Substitutions in a nanobody directed at a Yersiniaceae transcriptional regulator

The surface covered by the nanobody is a patch of loops and helices on a transcriptional regulator from Yersiniaceae, where leucines and a tyrosine lie beside a lysine and a glutamine. All structures and binding effects described here are model predictions, and experiments might show otherwise.

Target sequence, possibly a single domain of the protein: MEMQAVYEVTPCTLRKECLLPVSLGWVAPNKTELSFVLTQAGMSIQEFALLMDVDQNYAKSWLETDHKVPYALWSVLCVCAGYGQIWRWKS

Starting nanobody sequence: QVQLVESGGGLVQSGDSLRLSCTASGRISNLLLAGWYRQAPGKRRELVADIFTTGSINYADSVKGRFTISRDNTKDTVYLQMNSLKPEDTAVYYCNAFSNRRVRDYWGKGTQVTVSS

Predicted complex (target, then binder):
């Protein structure tokens, strides 16, 4: 099946290091990267917090301060956004 | 192993267009990123454009609006349409693919693009 032409010009950048296994050089996304991936997943931060059963104020801190989203929560968000599984076990 | 083969480079005049192709020996859809870098003499290799498996695209500021990256997963091929070429675009263009699962970059041998004024 031929893929549709992809000519989207998107200003937001997501560093590939944000999509690495945690032990192999992972870098936590900054607030801009997190906001971008939330948009890709079709969720607000509030909806994501509900999905993950985490405190709303804690989740908001990832966008409002320099607190970093934990890898496990980030990796689920990446699945929701279409990046697939980013973690690896013993490989 | 993934092998990448570029084609489409050449000598053109300022204002002309070129289309680069890069064909992978494996499933390009299994790779997080595929794209193009370039290196002019005396300069560092720089990102031109890449495309995520999700379809999200990044462009260098210097090529936005002039270059278009696309991908055909059925042919395992990434394309770079280069319009309104300038002498500043003269460089060797390298195809790149990145596997986040293997934490490995794959590089083509490069194709020369020369834009005369």
């Amino acid at each position: 099946m031929e893929m549709q032409a992809v000519y989207e010009v998107t200003p937001c950048t997501l560093r590939k290091e944000c999509l690495l296994p945690v032990s192999l050089g992972w870098v936590a996304p900054n607030k801009t990267e997190l906001s971008f991936v939330l948009t890709q997943a079709g969720m607000s931060i509030q909806e994501f917090a509900l999905l993950m059963d985490v405190d709303q104020n804690y989740a908001k801190s990832w966008l409002e301060t320099d607190h970093k989203v934990p890898y496990a929560l980030w990796s689920v968000l990446c699945v929701c956004a279409g990046y697939g599984q980013i973690w690896r076990w013993k490989s | 192993q993934v092998q990448l083969v570029e084609s489409g480079g050449g000598l053109v005049q300022s204002g002309d267009s070129l289309r680069l192709s890069c064909t992978a020996s494996g499933r390009i859809s299994n790779l997080l990123l595929a794209g193009w870098y370039r290196q002019a003499p005396g300069k560092r290799r720089e990102l031109v454009a890449d495309i995520f498996t999700t379809g999200s695209i990044n462009y260098a500021d210097s090529v936005k609006g002039r270059f278009t990256i696309s991908r055909d997963n059925t042919k395992d091929t990434v394309y770079l349409q280069m319009n309104s070429l300038k002498p500043e675009d003269t460089a060797v263009y390298y195809c790149n693919a990145f596997s986040n699962r293997r934490v490995r970059d794959y590089w083509g041998k490069g194709t020369q693009v020369t834009v005369s004024s």

Residues are numbered sequentially along each chain, not by an antibody convention. In the starting complex, CDR1 residues L32 and L33 meet target L19, Y83 and K16. In CDR2, F52 lies against target L14, L19 and Y83, T54 rests on G82 and Y83, and S56 hydrogen-bonds to Q40. CDR3 covers target K16, L20 and L24 and forms polar bonds with K16, L19 and Q85. All substitutions are in the nanobody. Each variant is compared with the parent sequence, the best design up to that point.

G55V+F98D is predicted to impair binding severely. G55 in CDR2 has no steady target contact, whereas F98 in CDR3 lies against target K16 and L20. The variant cannot be placed reliably on the target. Aspartate removes a broad nonpolar surface and valine may restrict the CDR2 backbone, so either could be responsible.

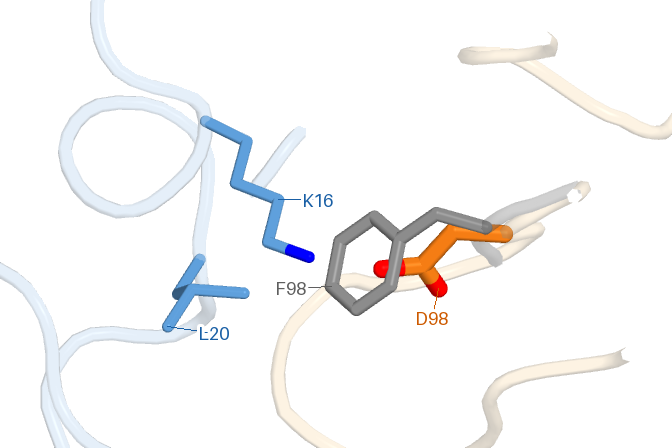
F98D is overlaid on the parent pose, with the old side chain in gray, the new one in orange and target K16 and L20 in blue. Only one of the repeated predictions is pictured each time, with dashes for its possible hydrogen bonds; the text follows the consensus of the predictions, so the two can differ.

N30S+F52Y is predicted to be neutral, and the parent is kept. Position 30 in CDR1 stays clear of the target with either residue. Y52 retains the contact of F52 with target Y83 but loses L14 and L19, which suggests some latitude in how an aromatic ring sits here.

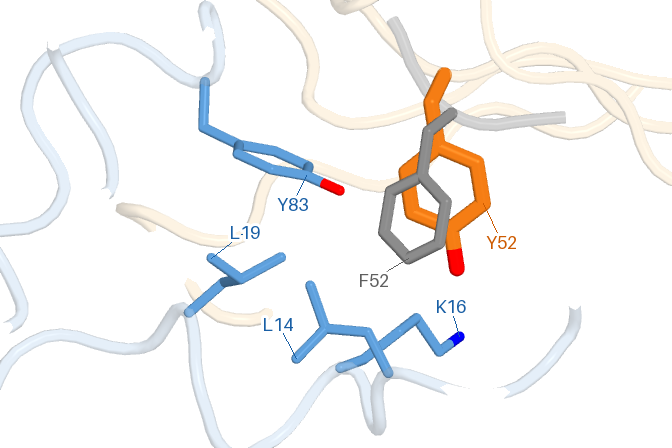
F52Y is shown with target L14, K16, L19 and Y83.

With F52H+S56G, the modelled interface deteriorates sharply, and no dependable binding geometry emerges. Histidine puts a smaller, more polar ring at the position facing target L14, L19 and Y83, while glycine removes the hydroxyl that bonds to Q40. Their effects cannot be separated.

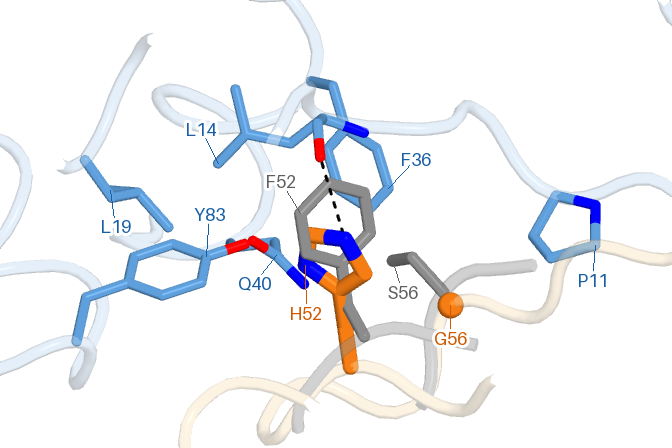
F52H and S56G are shown among target residues including L14, L19, F36, Q40 and Y83.

S56A+F98W is predicted to improve binding and becomes the parent sequence. Position 56 exchanges its hydrogen bond to target Q40 for nonpolar contact with C12 and F36, neighbours that plausibly suit a methyl group. W98 covers target K16 and L20 as phenylalanine did. The nanobody also shifts, so that T54 gains a hydrogen bond to target Y83 and R101 loses its bond to the Q85 backbone. Neither substitution can be credited alone.

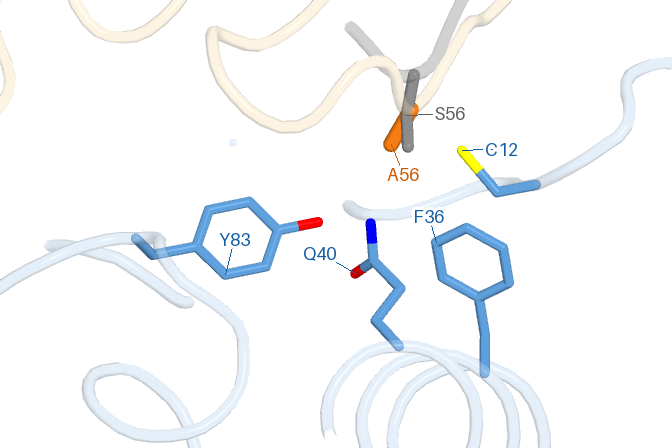
S56A is shown with target C12, F36, Q40 and Y83.

T53R+N58R is expected to help, and both substitutions are carried forward. In CDR2, T53 only grazes target G82, and N58 only grazes C12, T13 and L14. The longer arginines reach farther: R53 hydrogen-bonds to the backbone of target Y83, and R58 lies against C12. Together these contacts may outweigh the loss of the one between nanobody L32 and target Y83.

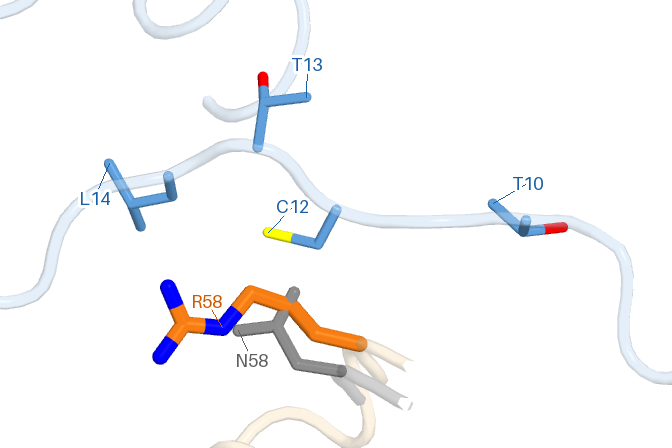
N58R is shown with target T10, C12, T13 and L14.

A56N+R101K is predicted to be strongly deleterious, leaving the nanobody without a well-defined position. Asparagine brings a larger, polar group to the spot where alanine meets target C12 and F36, probably a poor match. R101 in CDR3 only brushes target L24 and R88 in this parent, but a cost from the lysine cannot be excluded.

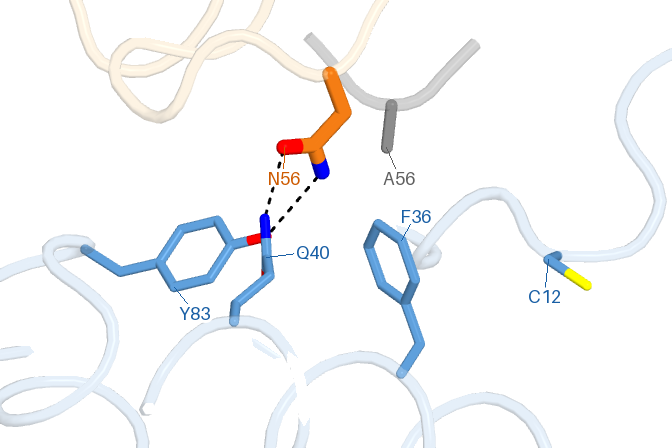
A56N is shown with target C12, F36, Q40 and Y83.

A56M+Y59F is expected to hurt binding. Methionine still contacts target C12 and F36, and F59 gives up only the marginal contact of Y59 with E8. Nearby, however, F52 loses target L14 and T54 loses its hydrogen bond to Y83. The longer side chain at 56 may displace its CDR2 neighbours.

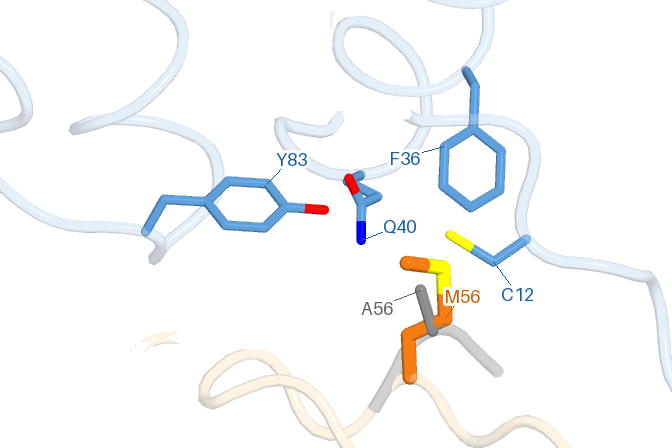
A56M is shown with target C12, F36, Q40 and Y83.

For Y59G+N100L, a large loss of binding is predicted. N100 in CDR3 hydrogen-bonds to the backbone of target L19 and rests against P21. Leucine cannot make that side-chain bond, and instead contacts target I86 while its backbone bonds to R88. The nanobody shifts and loses the bond from T54 to target Y83, although L32 and V103 gain contacts with Y83 and P21. G59 no longer reaches target E8 and may also loosen the nanobody's own structure.

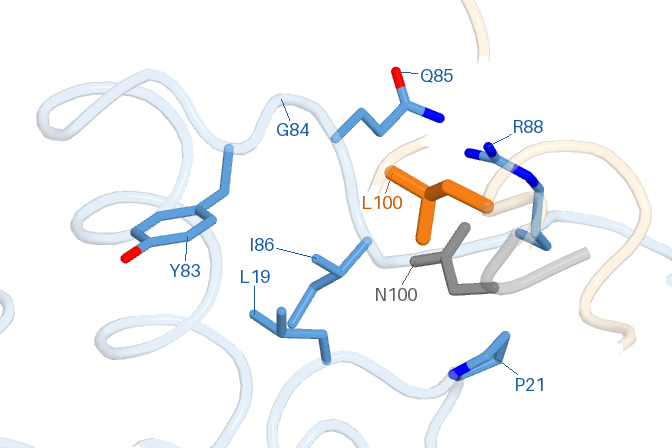
N100L is shown among target residues including L19, P21, I86 and R88.

The modelled interface deteriorates greatly with I57N+D105E, for which no reliable arrangement is found. I57 lightly touches target E8, T10, P11 and C12, and D105 in CDR3 forms a salt bridge with K16. Asparagine removes nonpolar surface, and glutamate keeps the charge but changes its reach. The contacts do not reveal which matters more.

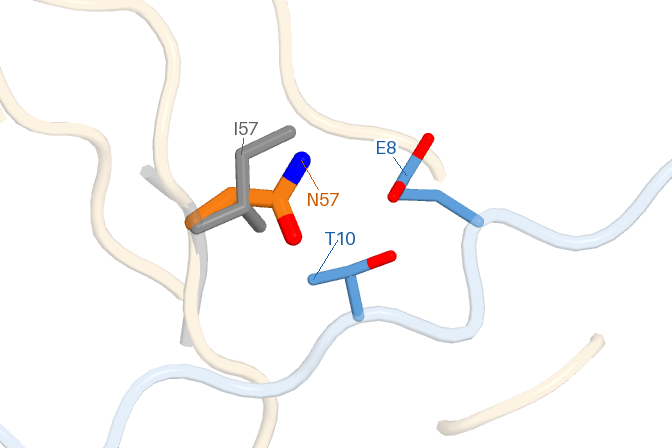
I57N is overlaid on the parent pose beside target E8 and T10.

T54S+W98V is predicted to weaken binding greatly, and the placement of the nanobody becomes uncertain. In the parent, T54 hydrogen-bonds to target Q40 and Y83, and W98 spreads over K16, L19 and L20. Serine keeps the hydroxyl, whereas valine is far smaller than tryptophan, making the loss of the ring the likelier cause.

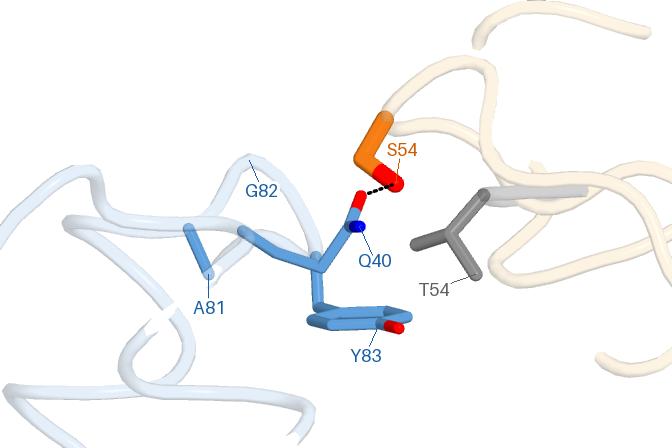
T54S is shown with target Q40, A81, G82 and Y83.

L32Q+R58Y is expected to hurt substantially and also yields no trustworthy complex. Glutamine places a polar amide where L32 meets target L19. Tyrosine replaces the flexible arginine alongside target C12 with a rigid ring. Either change could spoil the fit.

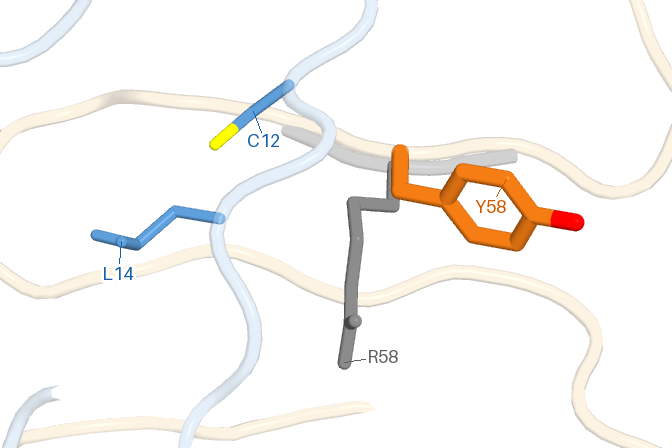
R58Y is overlaid on the parent pose beside target C12 and L14.

R53K+W98F is predicted to be beneficial and becomes the parent sequence, restoring the original residue at 98. K53 lies against target Y83 instead of bonding to its backbone, and L32 regains contact with the same tyrosine. F98 keeps target K16 and L20 but not L19. F52 also loses L19, and the salt bridge from D105 to target K16 disappears. A better fit around Y83 may compensate, though the contacts do not fully explain the gain.

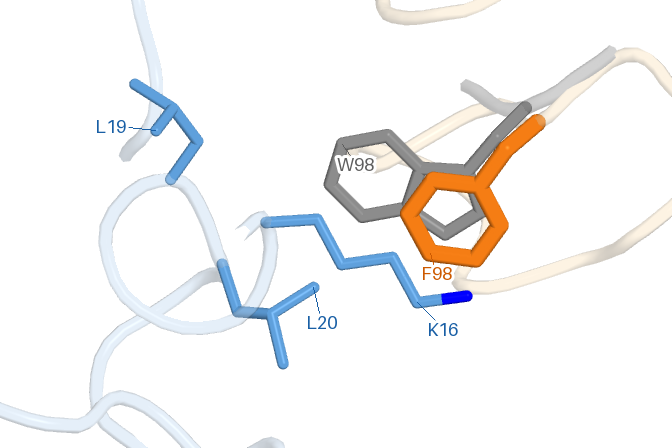
W98F is shown with target K16, L19 and L20.

I57W+R101I is predicted to impair binding. In the current parent, I57 contacts target V9 and forms backbone-to-backbone hydrogen bonds with T10 and C12. In a shifted complex, tryptophan reaches target A5 and keeps the C12 bond but loses the one to T10. I101 contacts target I86 and retains a backbone bond to R88, but lacks the arginine's bonds to the Q85 and W87 backbones. Both positions thus give up hydrogen bonds for nonpolar contact, apparently a poor exchange.

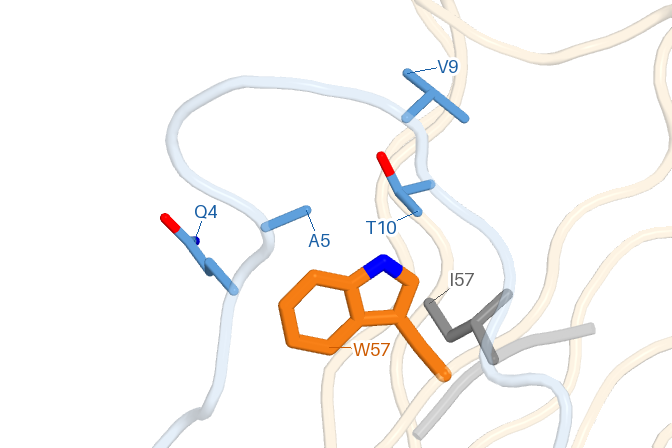
I57W is shown with target Q4, A5, V9 and T10.

T54S+R102E is expected to make little difference, so the parent stands. Serine reproduces the threonine's hydrogen bonds to target Q40 and Y83 and its contact with G82, and position 102 in CDR3 loses only a glancing contact with R88. F52 regains target L19 and D105 its salt bridge, while L32 loses Y83 and I57 its bond to C12. The apparent tolerance of serine supports W98V as the main problem in T54S+W98V.

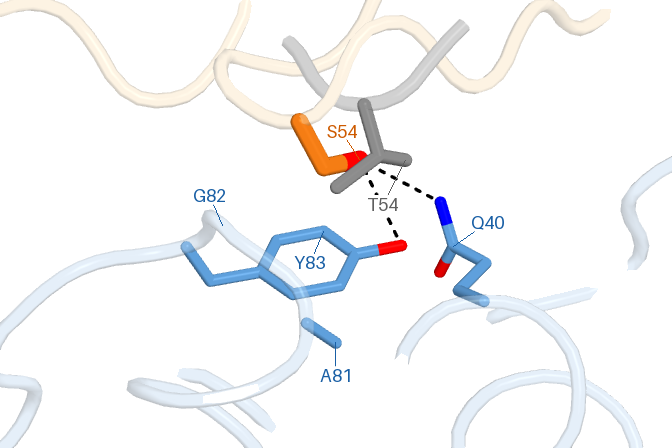
T54S is shown beside target Q40, A81, G82 and Y83.

With K53R+T54S, the modelled interface deteriorates. S54 again preserves the threonine's contacts, and the changes elsewhere match those of the preceding variant. R53, however, only skims target G82, Y83 and G84, without its earlier backbone bond or the lysine's close contact with Y83. This points to lysine as the better residue in this background, although the substitution is not tested alone.

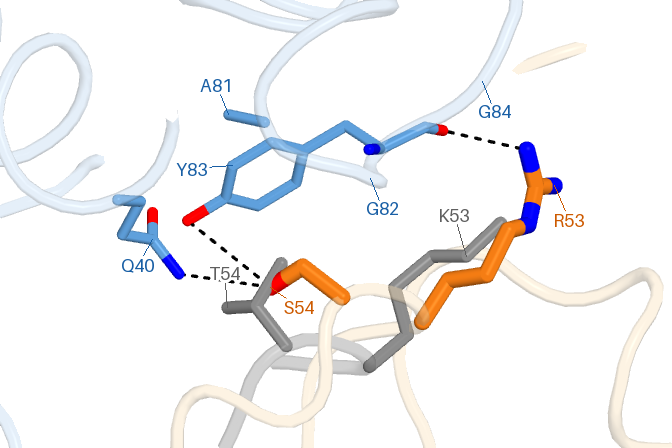
K53R and T54S are shown with target Q40, A81, G82, Y83 and G84.

I57W+R58W is predicted to be deleterious. W57 spreads across target A5, V9, T10 and P11, but again the nanobody shifts and the backbone bond to T10 is lost. W58 hardly reaches target C12 and lacks the hydrogen bond that R58 makes to the L14 backbone in this parent. Extra aromatic surface seems unable to replace these bonds.

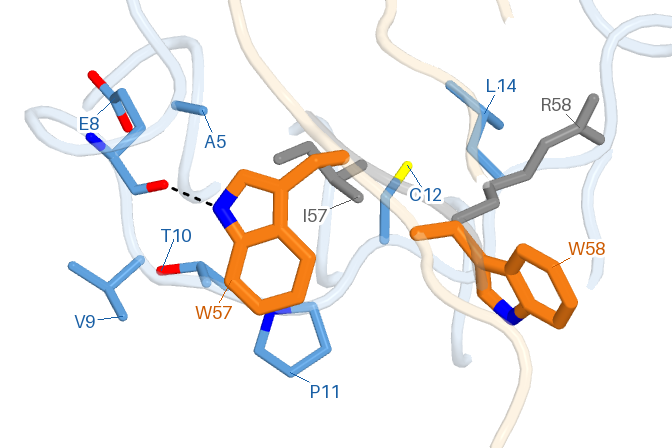
I57W and R58W are shown among target residues including A5, V9, T10, C12 and L14.

N100L+R101F is expected to hurt binding. L100 again leaves target L19 for I86. F101 keeps the backbone bond to target R88 but cannot reproduce the arginine's bonds to Q85 and W87, and V103 moves from target L20 to P21. The return of the D105 salt bridge does not rescue the variant, probably because CDR3 has lost its side-chain bonds to the target backbone.

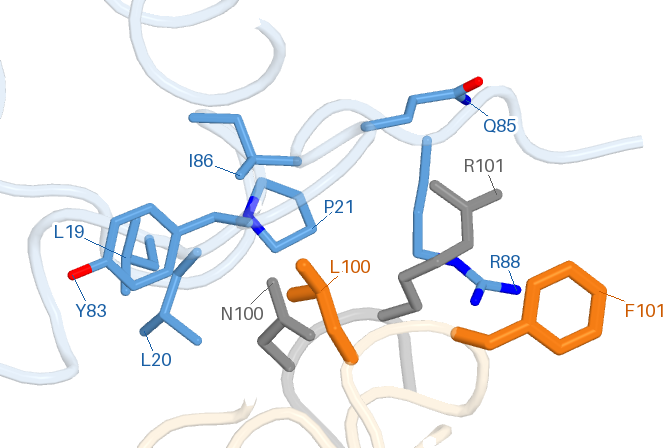
N100L and R101F are shown among target residues including L19, P21, Q85, I86 and R88.

F52V+R102I is predicted to impair binding severely, with no convincing placement on the target. F52 spans target C12, L14 and Y83, a distance that valine is probably too short to cover. R102 is only marginally in contact with target R88 and was replaced without net cost in T54S+R102E, so the missing ring is the more plausible cause.

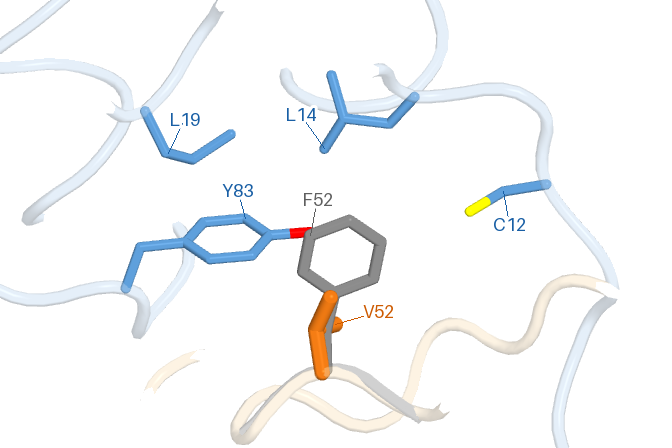
F52V is overlaid on the parent pose with target C12, L14, L19 and Y83.

The best design overall is the parent established by R53K+W98F, which differs from the start by T53K+S56A+N58R, all in CDR2. It is predicted to bind much better than the starting nanobody, with moderate confidence in the modelled interface.

Final nanobody sequence: QVQLVESGGGLVQSGDSLRLSCTASGRISNLLLAGWYRQAPGKRRELVADIFKTGAIRYADSVKGRFTISRDNTKDTVYLQMNSLKPEDTAVYYCNAFSNRRVRDYWGKGTQVTVSS

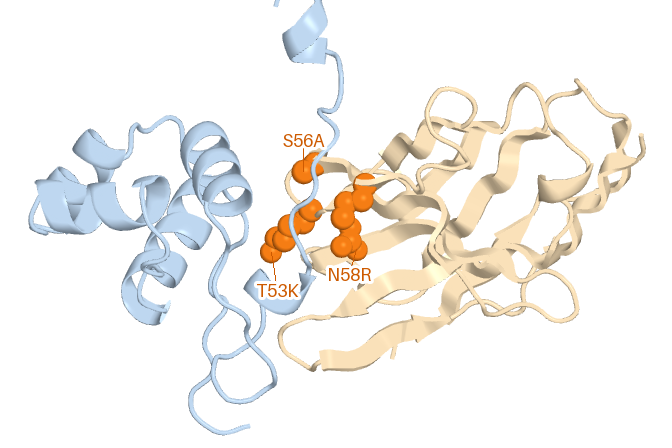
The final complex is shown with the target in pale blue, the nanobody in pale orange and the side chains that differ from the start as orange spheres.

Because substitutions were made in pairs, preferences at single positions remain inferences. The predictions favor nonpolar cover over the target's leucines and Y83, with an aromatic ring at nanobody position 52, another at 98 against target K16 and L20, and leucine retained at 32. Elsewhere in CDR2, they favor lysine at 53 against target Y83, a small hydroxyl-bearing residue at 54 for Q40 and Y83, and alanine at 56 beside F36. I57 suits backbone pairing with target T10 and C12, and R58 reaches the L14 backbone. In CDR3, N100 and R101 supply polar side chains for the backbones of target L19, Q85 and W87, while the salt bridge from D105 to target K16 appears dispensable. The predictions argue against small or strongly polar replacements at 52 and 98, larger side chains at 56, bulky rings at 57 and 58, and hydrophobic residues at 100 and 101.